# Side-chain swaps in a minibinder against immunity protein 27

The starting design is a helical minibinder of 87 residues, modelled with its fourth helix lying across immunity protein 27 of a polymorphic toxin system from Pseudomonadota. All structures and effects reported here are computed predictions, plausible but untested by experiment.

Target sequence: MNIQPAETKIVGKWILENGKLVADAVTKRIDYLTNNKLVEVGRSDDGWSVLYFDKADERYWELSYPESELHGGGAPSLETVSQDAAIKKYKISG

Starting binder sequence: GWARLRDEAERVFSEAFGSTAREAFEAIVRFLMRNKERIAERMPSERARKGARDIIDSLGRAAPDLRHALAAFTFLNHVRRLLRNAN

Predicted complex (target, then binder):
Amino acid sequence: MNIQPAETKIVGKWILENGKLVADAVTKRIDYLTNNKLVEVGRSDDGWSVLYFDKADERYWELSYPESELHGGGAPSLETVSQDAAIKKYKISG
Amino acid sequence: GWARLRDEAERVFSEAFGSTAREAFEAIVRFLMRNKERIAERMPSERARKGARDIIDSLGRAAPDLRHALAAFTFLNHVRRLLRNAN
Repeated sequence: MNIQPAETKIVGKWILENGKLVADAVTKRIDYLTNNKLVEVGRSDDGWSVLYFDKADERYWELSYPESELHGGGAPSLETVSQDAAIKKYKISG
Repeated sequence: GWARLRDEAERVFSEAFGSTAREAFEAIVRFLMRNKERIAERMPSERARKGARDIIDSLGRAAPDLRHALAAFTFLNHVRRLLRNAN
């Protein structure tokens, strides 16, 4: 549930069970983290990526949908980004 | 207001779980089409607003199959997150 120091990438999946749409456990964890543990601090110009900040260890996390353009409906992916990358892409104060 | 739109987006998203692909697609596209301009207003730039309108219009013309249901679901998930964190 809590983010571990060694974690740098959390990748969800949409899955089907008996023809019905189900989020996998990792996707549910991403939803929990972005609602309860991480603070939104930026949004990309195209609107598809969101930058979060983890107050616990001062890391930045980028939420994205890596396969959304492939018509397969990419699930959310949460990945650390460096402060420098965050400043460049999201124009946050560093 | 925006709180009602956010709550509706969350409800539609939650109800899509456990639905068939067709059921999920139809419910999601109905929500997106009904609220297209309000959703576009929440986007961070004119490019993002145009992109959102184009995606919603494209989904409105799409067949209700698995690929389009997953695309609709993904876009709705993105929209609900944007609505949730707006002030």

Helix 4 runs from the target's Trp14 and glycine-rich loop (Gly72 to Gly74), past its Tyr65 and Trp48, to its charged Asp31, Glu40 and Arg43. On one flank, the binder loop after helix 1 pairs with the backbone of target Leu21. On the other, the binder segment leading into helix 3 meets target Asp45 to Gly47. This design is the first incumbent, the running best against which a trial is compared.

## Trial 1: A21S and R80F

Binder Ala21 in helix 2 only grazes target Gly19, while Arg80 in helix 4 forms a salt bridge with target Asp31. With both swapped, predicted affinity is essentially unchanged. Ser21 remains marginal, Phe80 finds no lasting partner, and binder Asn77 gains a hydrogen bond to target Tyr65. The salt bridge seems dispensable, perhaps because other binder arginines also reach Asp31.

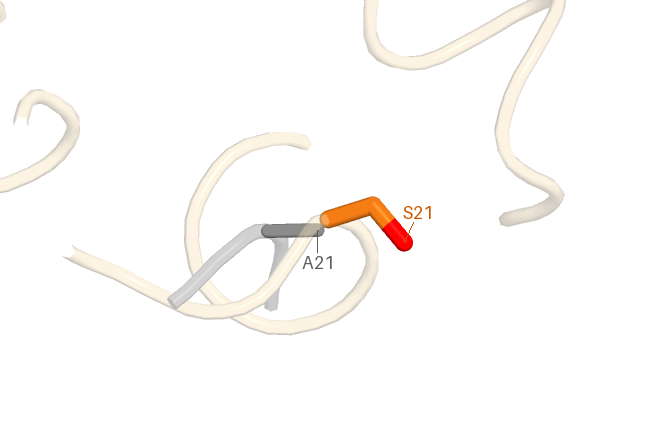
The A21S swap, old side chain in gray and new in orange; target residues, blue in close-ups, are too distant to be drawn here. The close-ups each come from a single predicted structure, whose polar contacts are dashed; the description keeps to bonds found in a majority of the models.

## Trial 2: A16L and L70T

Binder Ala16 in helix 1 lies at the edge of target Leu21, and binder Leu70 in helix 4 rests against target Trp14 and Gly72. The variant is predicted to bind more weakly and is set aside. It cannot be placed reliably on the target, so its contacts are unknown. Crowding by the larger leucine or the poor helix propensity of threonine could be responsible.

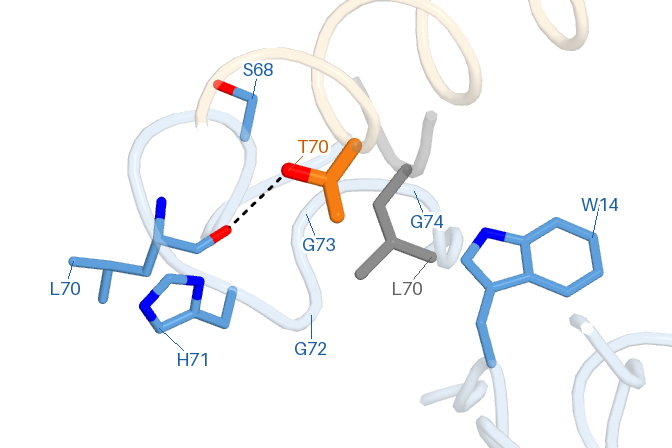
The binder's L70T swap beside target Trp14 and the target loop that includes His71 to Gly74.

## Trial 3: R67E and H78A

In helix 4, Arg67 has no regular partner, whereas His78 lies against target Trp48 and Tyr65 and hydrogen-bonds to the backbone of target Gly47. Together, the swaps are expected to reduce affinity, and neither is kept. No dependable bound arrangement emerges. Losing the well-connected histidine ring is a likely cause, although the charge reversal at position 67 may also contribute.

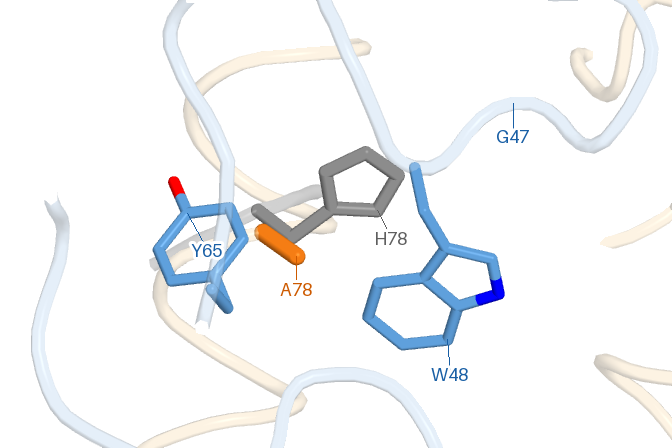
The H78A swap with target Gly47, Trp48 and Tyr65.

## Trial 4: S19D

Binder Ser19, in the loop after helix 1, shares a main-chain hydrogen bond with target Leu21. Predicted binding stays about level, and the incumbent stands. Asp19 makes the same bond, which probably tolerates the swap because it involves no side-chain atoms.

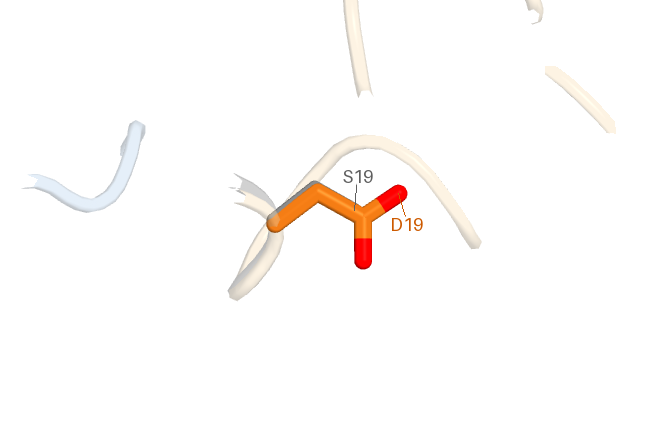
The S19D swap, with no target residue near enough to be drawn.

## Trial 5: L70Q

Binder Leu70, which contacts target Trp14 and Gly72, is now changed alone. The swap has little effect on predicted affinity and is not retained. Gln70 only brushes target Trp14, Leu21 and Gly73, so close hydrophobic contact here appears optional. Loss of the leucine is therefore unlikely to explain trial 2 by itself.

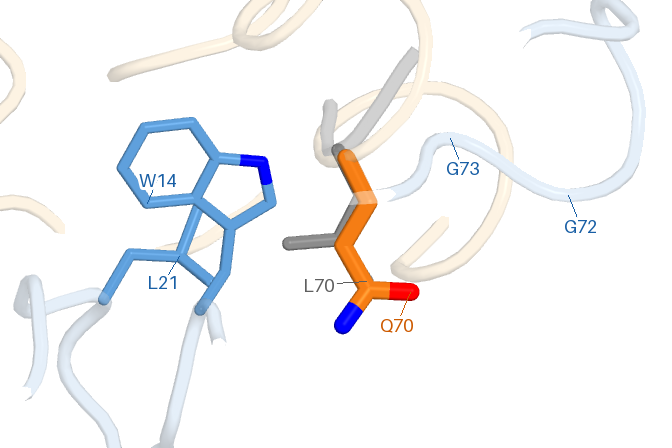
The L70Q swap with target Trp14, Leu21, Gly72 and Gly73.

## Trial 6: A86G

Ala86, in the binder's C-terminal tail, makes glancing contact with target Arg43. The variant is predicted to bind about as well as the starting design, which remains the incumbent. Gly86 has no persistent contact. Elsewhere, binder Asn77 hydrogen-bonds to target Tyr65 and binder His78 settles against target Gly47, without evident benefit.

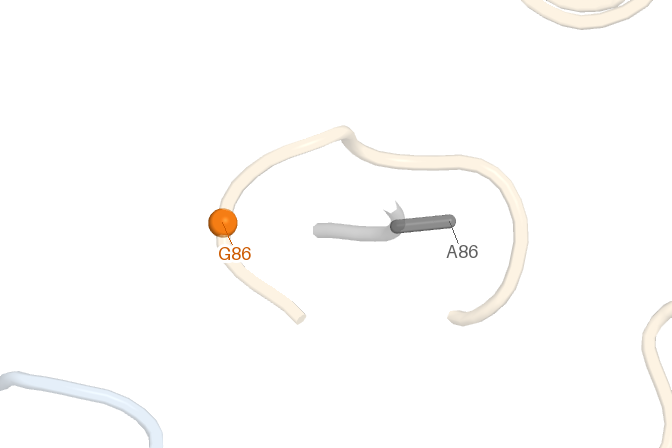
The A86G swap, with the old binder laid onto the new pose and no target residue close enough to show.

## Trial 7: N77Y

Asn77 sits on the target-facing side of helix 4, where it touches target Trp14. Predicted affinity increases with tyrosine, and the variant becomes the incumbent.

Tyr77 fits against target Trp14, Tyr65, Pro76 and Asp31, and hydrogen-bonds to the aspartate. Hydrogen bonds also appear between binder His78 and target Tyr65, and between binder Arg81 and target Asn35. The ring probably fills a largely nonpolar recess that asparagine is too short to occupy, while its hydroxyl suits the acidic rim.

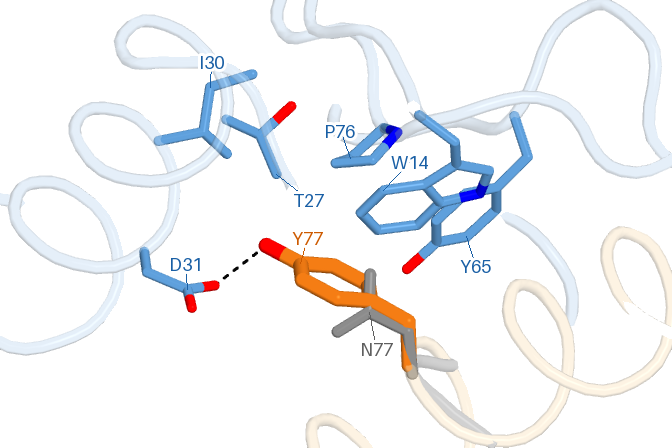
The N77Y swap among target Trp14, Thr27, Ile30, Asp31, Tyr65 and Pro76.

## Trial 8: L82Q

Leu82, late in helix 4, leans on target Arg43 and hydrogen-bonds to it through its own backbone. No appreciable change in affinity is predicted, so leucine stays. Gln82 hydrogen-bonds to target Arg43 and the Gly47 backbone, and binder Arg81 gains a bond to target Tyr52. However, binder His78 loses its bonds to target Gly47 and Tyr65, so the polar gains and losses may cancel.

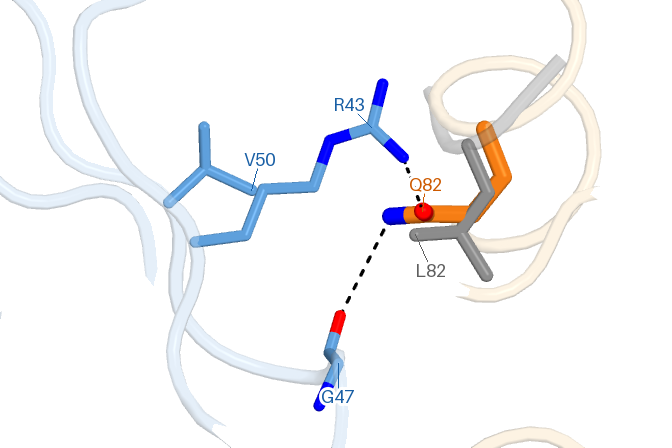
The L82Q swap with target Arg43, Gly47 and Val50.

## Trial 9: F17L and Y77H

In the incumbent, loop residue Phe17 covers target Val22 and Ala23, and Tyr77 occupies the recess beside target Trp14. The pair of swaps leaves predicted binding much as it was and is not carried forward.

Leu17 keeps the same partners, and binder Phe13 comes into contact with target Trp14. His77 still meets target Trp14, Tyr65 and Pro76, with hydrogen bonds to Asp31 and Tyr65. Another polar aromatic ring thus seems workable at position 77, although opposing effects of the two swaps cannot be excluded.

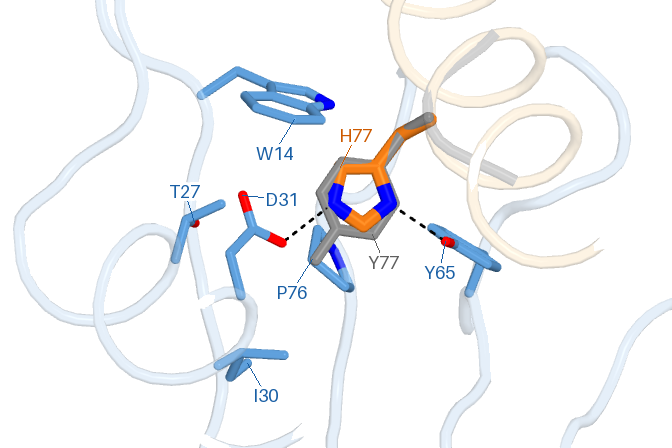
The Y77H swap among target Trp14, Thr27, Ile30, Asp31, Tyr65 and Pro76.

## Trial 10: F17Y and S19D

Binder Phe17 lies over target Val22 and Ala23, and binder Ser19 pairs with the main chain of target Leu21. Expected affinity is similar after the swaps, and the incumbent is retained. Those contacts persist, and Tyr17 adds hydrogen bonds to target Lys28 and the Ala23 backbone. Such bonds may bring little net gain if they merely replace bonds to water.

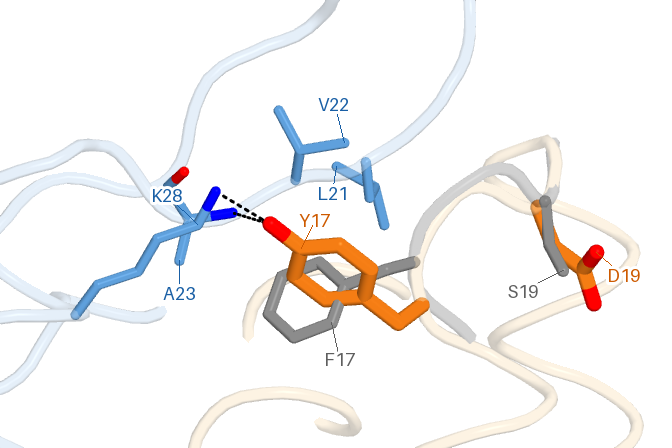
The F17Y and S19D swaps with target Leu21, Val22, Ala23 and Lys28.

## Trial 11: F17L and F73L

Binder Phe17 contacts target Val22 and Ala23, while Phe73 in helix 4 abuts target Trp14. With leucine at both positions, the design is predicted to bind far more tightly and becomes the incumbent.

Each leucine keeps its predecessor's partners, and binder Phe13 gains contact with target Trp14. That contact and F17L both occur in trial 9 without benefit, which points toward F73L or the combination, though no variant isolates either swap. Smaller side chains may let the binder seat better around the tryptophan, but the contacts alone do not explain the size of the effect.

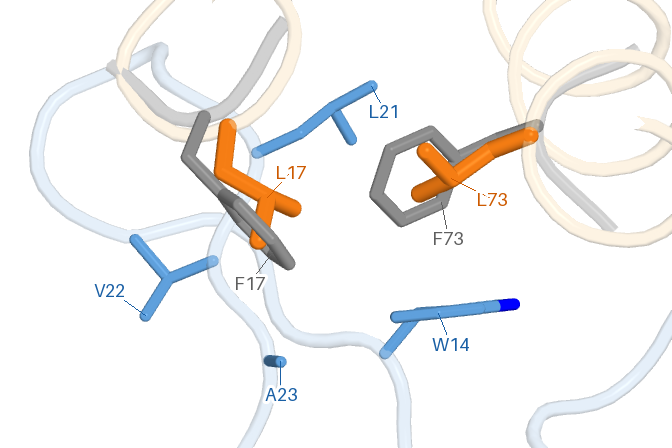
The F17L and F73L swaps with target Trp14, Leu21, Val22 and Ala23.

## Trial 12: T74S

Thr74 in helix 4 hydrogen-bonds to target Trp14 and the backbone of Gly73 and Gly74, and nestles against target Tyr65 and Gly73. Removing its methyl group is predicted to impair binding, so threonine is kept. Ser74 preserves the hydrogen bonds and touches target Gly74, but loses the close fit with Tyr65 and Gly73. The methyl probably fills a small space that a hydroxyl alone leaves empty.

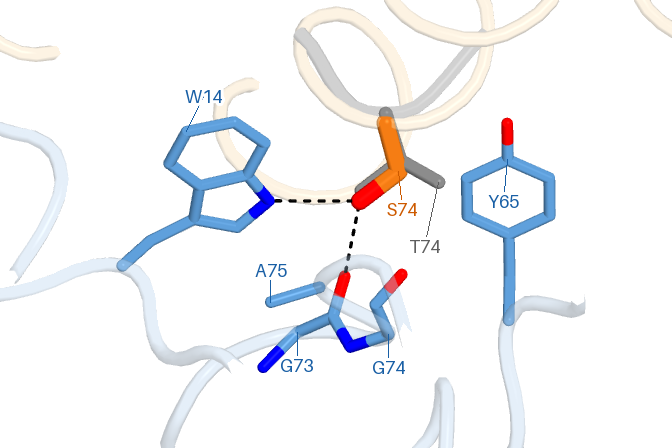
The T74S swap with target Trp14, Tyr65, Gly73, Gly74 and Ala75.

## Trial 13: R67H

In the current incumbent, Arg67 near the start of helix 4 reaches target His71. Predicted affinity holds steady with histidine, and the swap is not adopted. His67 makes no sustained contact, and binder Thr74 loses its packing against target Gly73. The arginine's peripheral contact appears to contribute little.

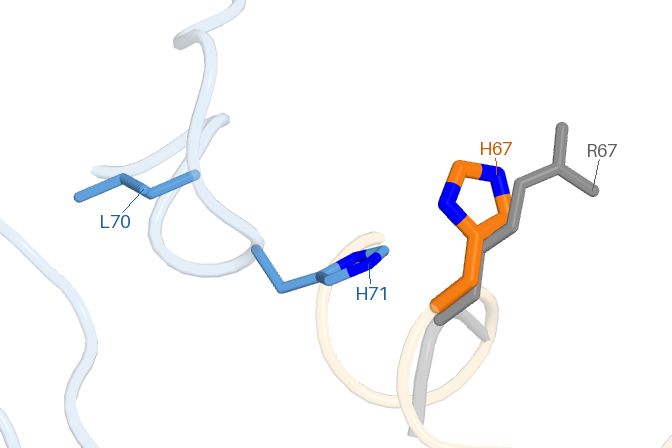
The R67H swap beside target Leu70 and His71.

## Trial 14: L73M and L82A

Binder Leu73 touches target Trp14, and binder Leu82 engages target Arg43 through packing and a backbone hydrogen bond. Predicted affinity decreases, and both leucines stay.

Met73 still reaches the tryptophan, but Ala82 scarcely meets the arginine. Binder Leu66 also parts from target Leu16, and binder His78 loses its bond to target Tyr65. Since glutamine is tolerated at position 82, alanine may simply be too short. Methionine could equally disturb the fit at position 73.

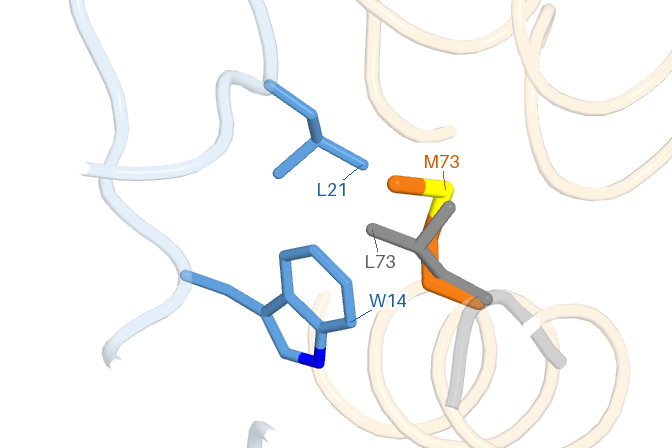
The L73M swap with target Trp14 and Leu21.

## Trial 15: R47K and N87V

Arg47 in binder helix 3 forms a salt bridge with target Asp45 and touches Asp46, while the binder's terminal Asn87 skims target Val39 and Glu40. The swaps are predicted to be roughly neutral for binding and are not kept. Neither new residue holds a stable contact, suggesting that this flanking salt bridge and the chain end matter little.

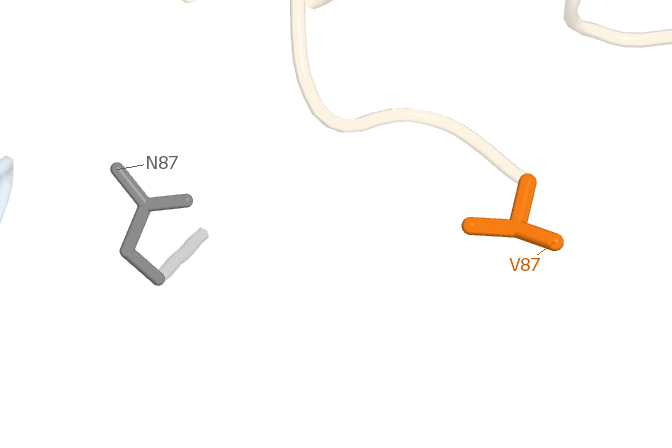
The N87V swap, with the old binder laid onto the new pose and no target residue within drawing range.

## Trial 16: R81I

Arg81 in helix 4 forms a salt bridge with target Asp31, hydrogen-bonds to target Thr34 and Asn35, and lies against target Leu63. Isoleucine is expected to enhance affinity greatly, and this variant becomes the incumbent.

Ile81 retains only the Leu63 contact, while binder Arg84 takes up the salt bridge to target Asp31 and the bond to Thr34. Farther away, binder Met43 meets target Gly47, and binder Arg47 releases target Asp45 and Asp46. A compact nonpolar side chain probably suits the surface around Leu63, avoiding the cost of partly burying a charge while a neighbor satisfies the polar groups.

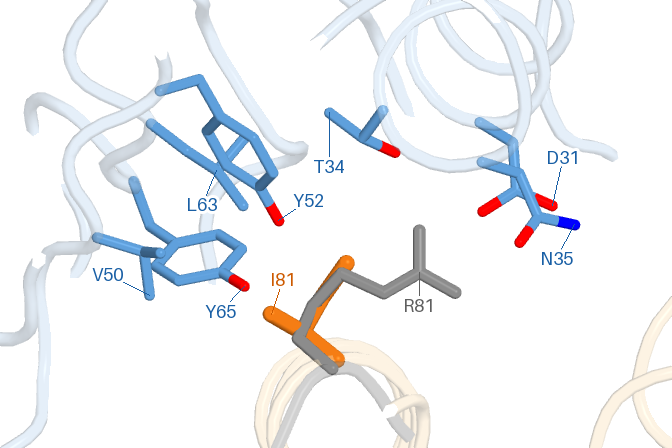
The R81I swap among target Asp31, Thr34, Asn35, Val50, Tyr52, Leu63 and Tyr65.

## Trial 17: A21P and I81V

Binder Ala21 sits just within reach of target Gly19 and Leu21, and binder Ile81 contacts target Leu63. The variant is predicted to bind about as tightly as the incumbent and does not replace it. Pro21 rests against target Leu16 and Leu21, and Val81 maintains the Leu63 contact. Either branched side chain seems adequate at position 81, unless the proline's contacts mask a small loss.

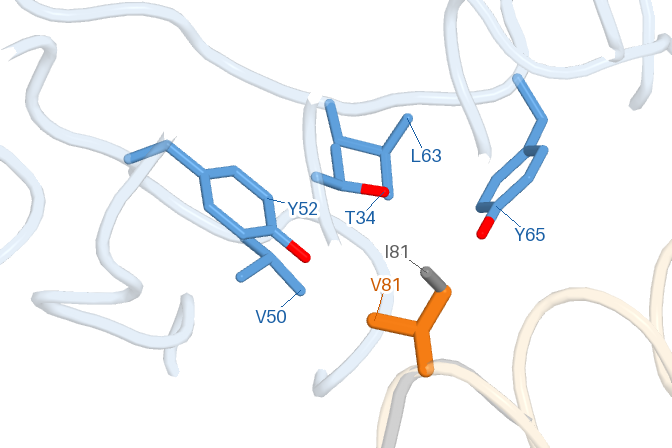
The I81V swap with target Thr34, Val50, Tyr52, Leu63 and Tyr65.

## The best design and what the target favors

The best design is that of trial 16. It carries F17L, F73L, N77Y and R81I, and is predicted to bind far more tightly than the starting design, with a confidently modelled interface.

Final binder sequence: GWARLRDEAERVFSEALGSTAREAFEAIVRFLMRNKERIAERMPSERARKGARDIIDSLGRAAPDLRHALAALTFLYHVRILLRNAN

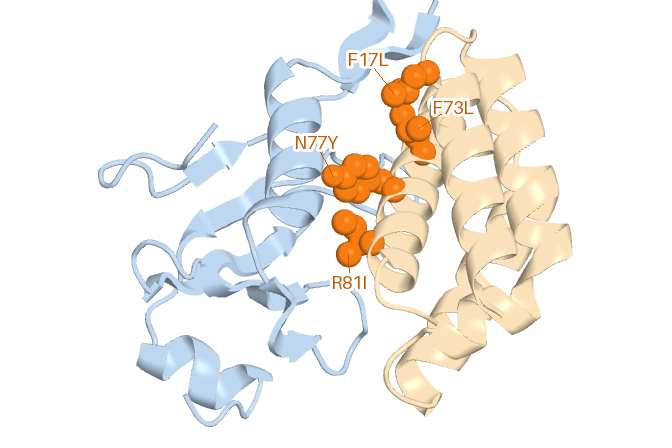
The whole final complex, with the target in pale blue, the binder in pale orange and side chains that differ from the start as orange spheres.

The predictions favor an interface carried by binder helix 4. Position 77 suits a polar aromatic ring, tyrosine or possibly histidine, that reaches target Trp14, Tyr65 and Pro76 while bonding to Asp31. Position 81 suits a compact hydrophobic residue against target Leu63, with binder Arg84 serving the nearby polar groups. Leucines at binder positions 17 and 73 are favored together over phenylalanines along the target's Val22 and Trp14. Position 74 favors threonine, which offers both a hydroxyl and a methyl beside the target's glycine-rich loop.

The predictions argue against trimming binder Thr74 to serine. Less certainly, because the evidence comes from paired swaps, they favor keeping His78 against target Trp48 and Tyr65 and a side chain longer than alanine at position 82, and avoiding A16L with L70T. Extra hydrogen bonds and salt bridges at the margins make little predicted difference, so a close fit around the target's Trp14, Tyr65 and Leu63 appears to matter most.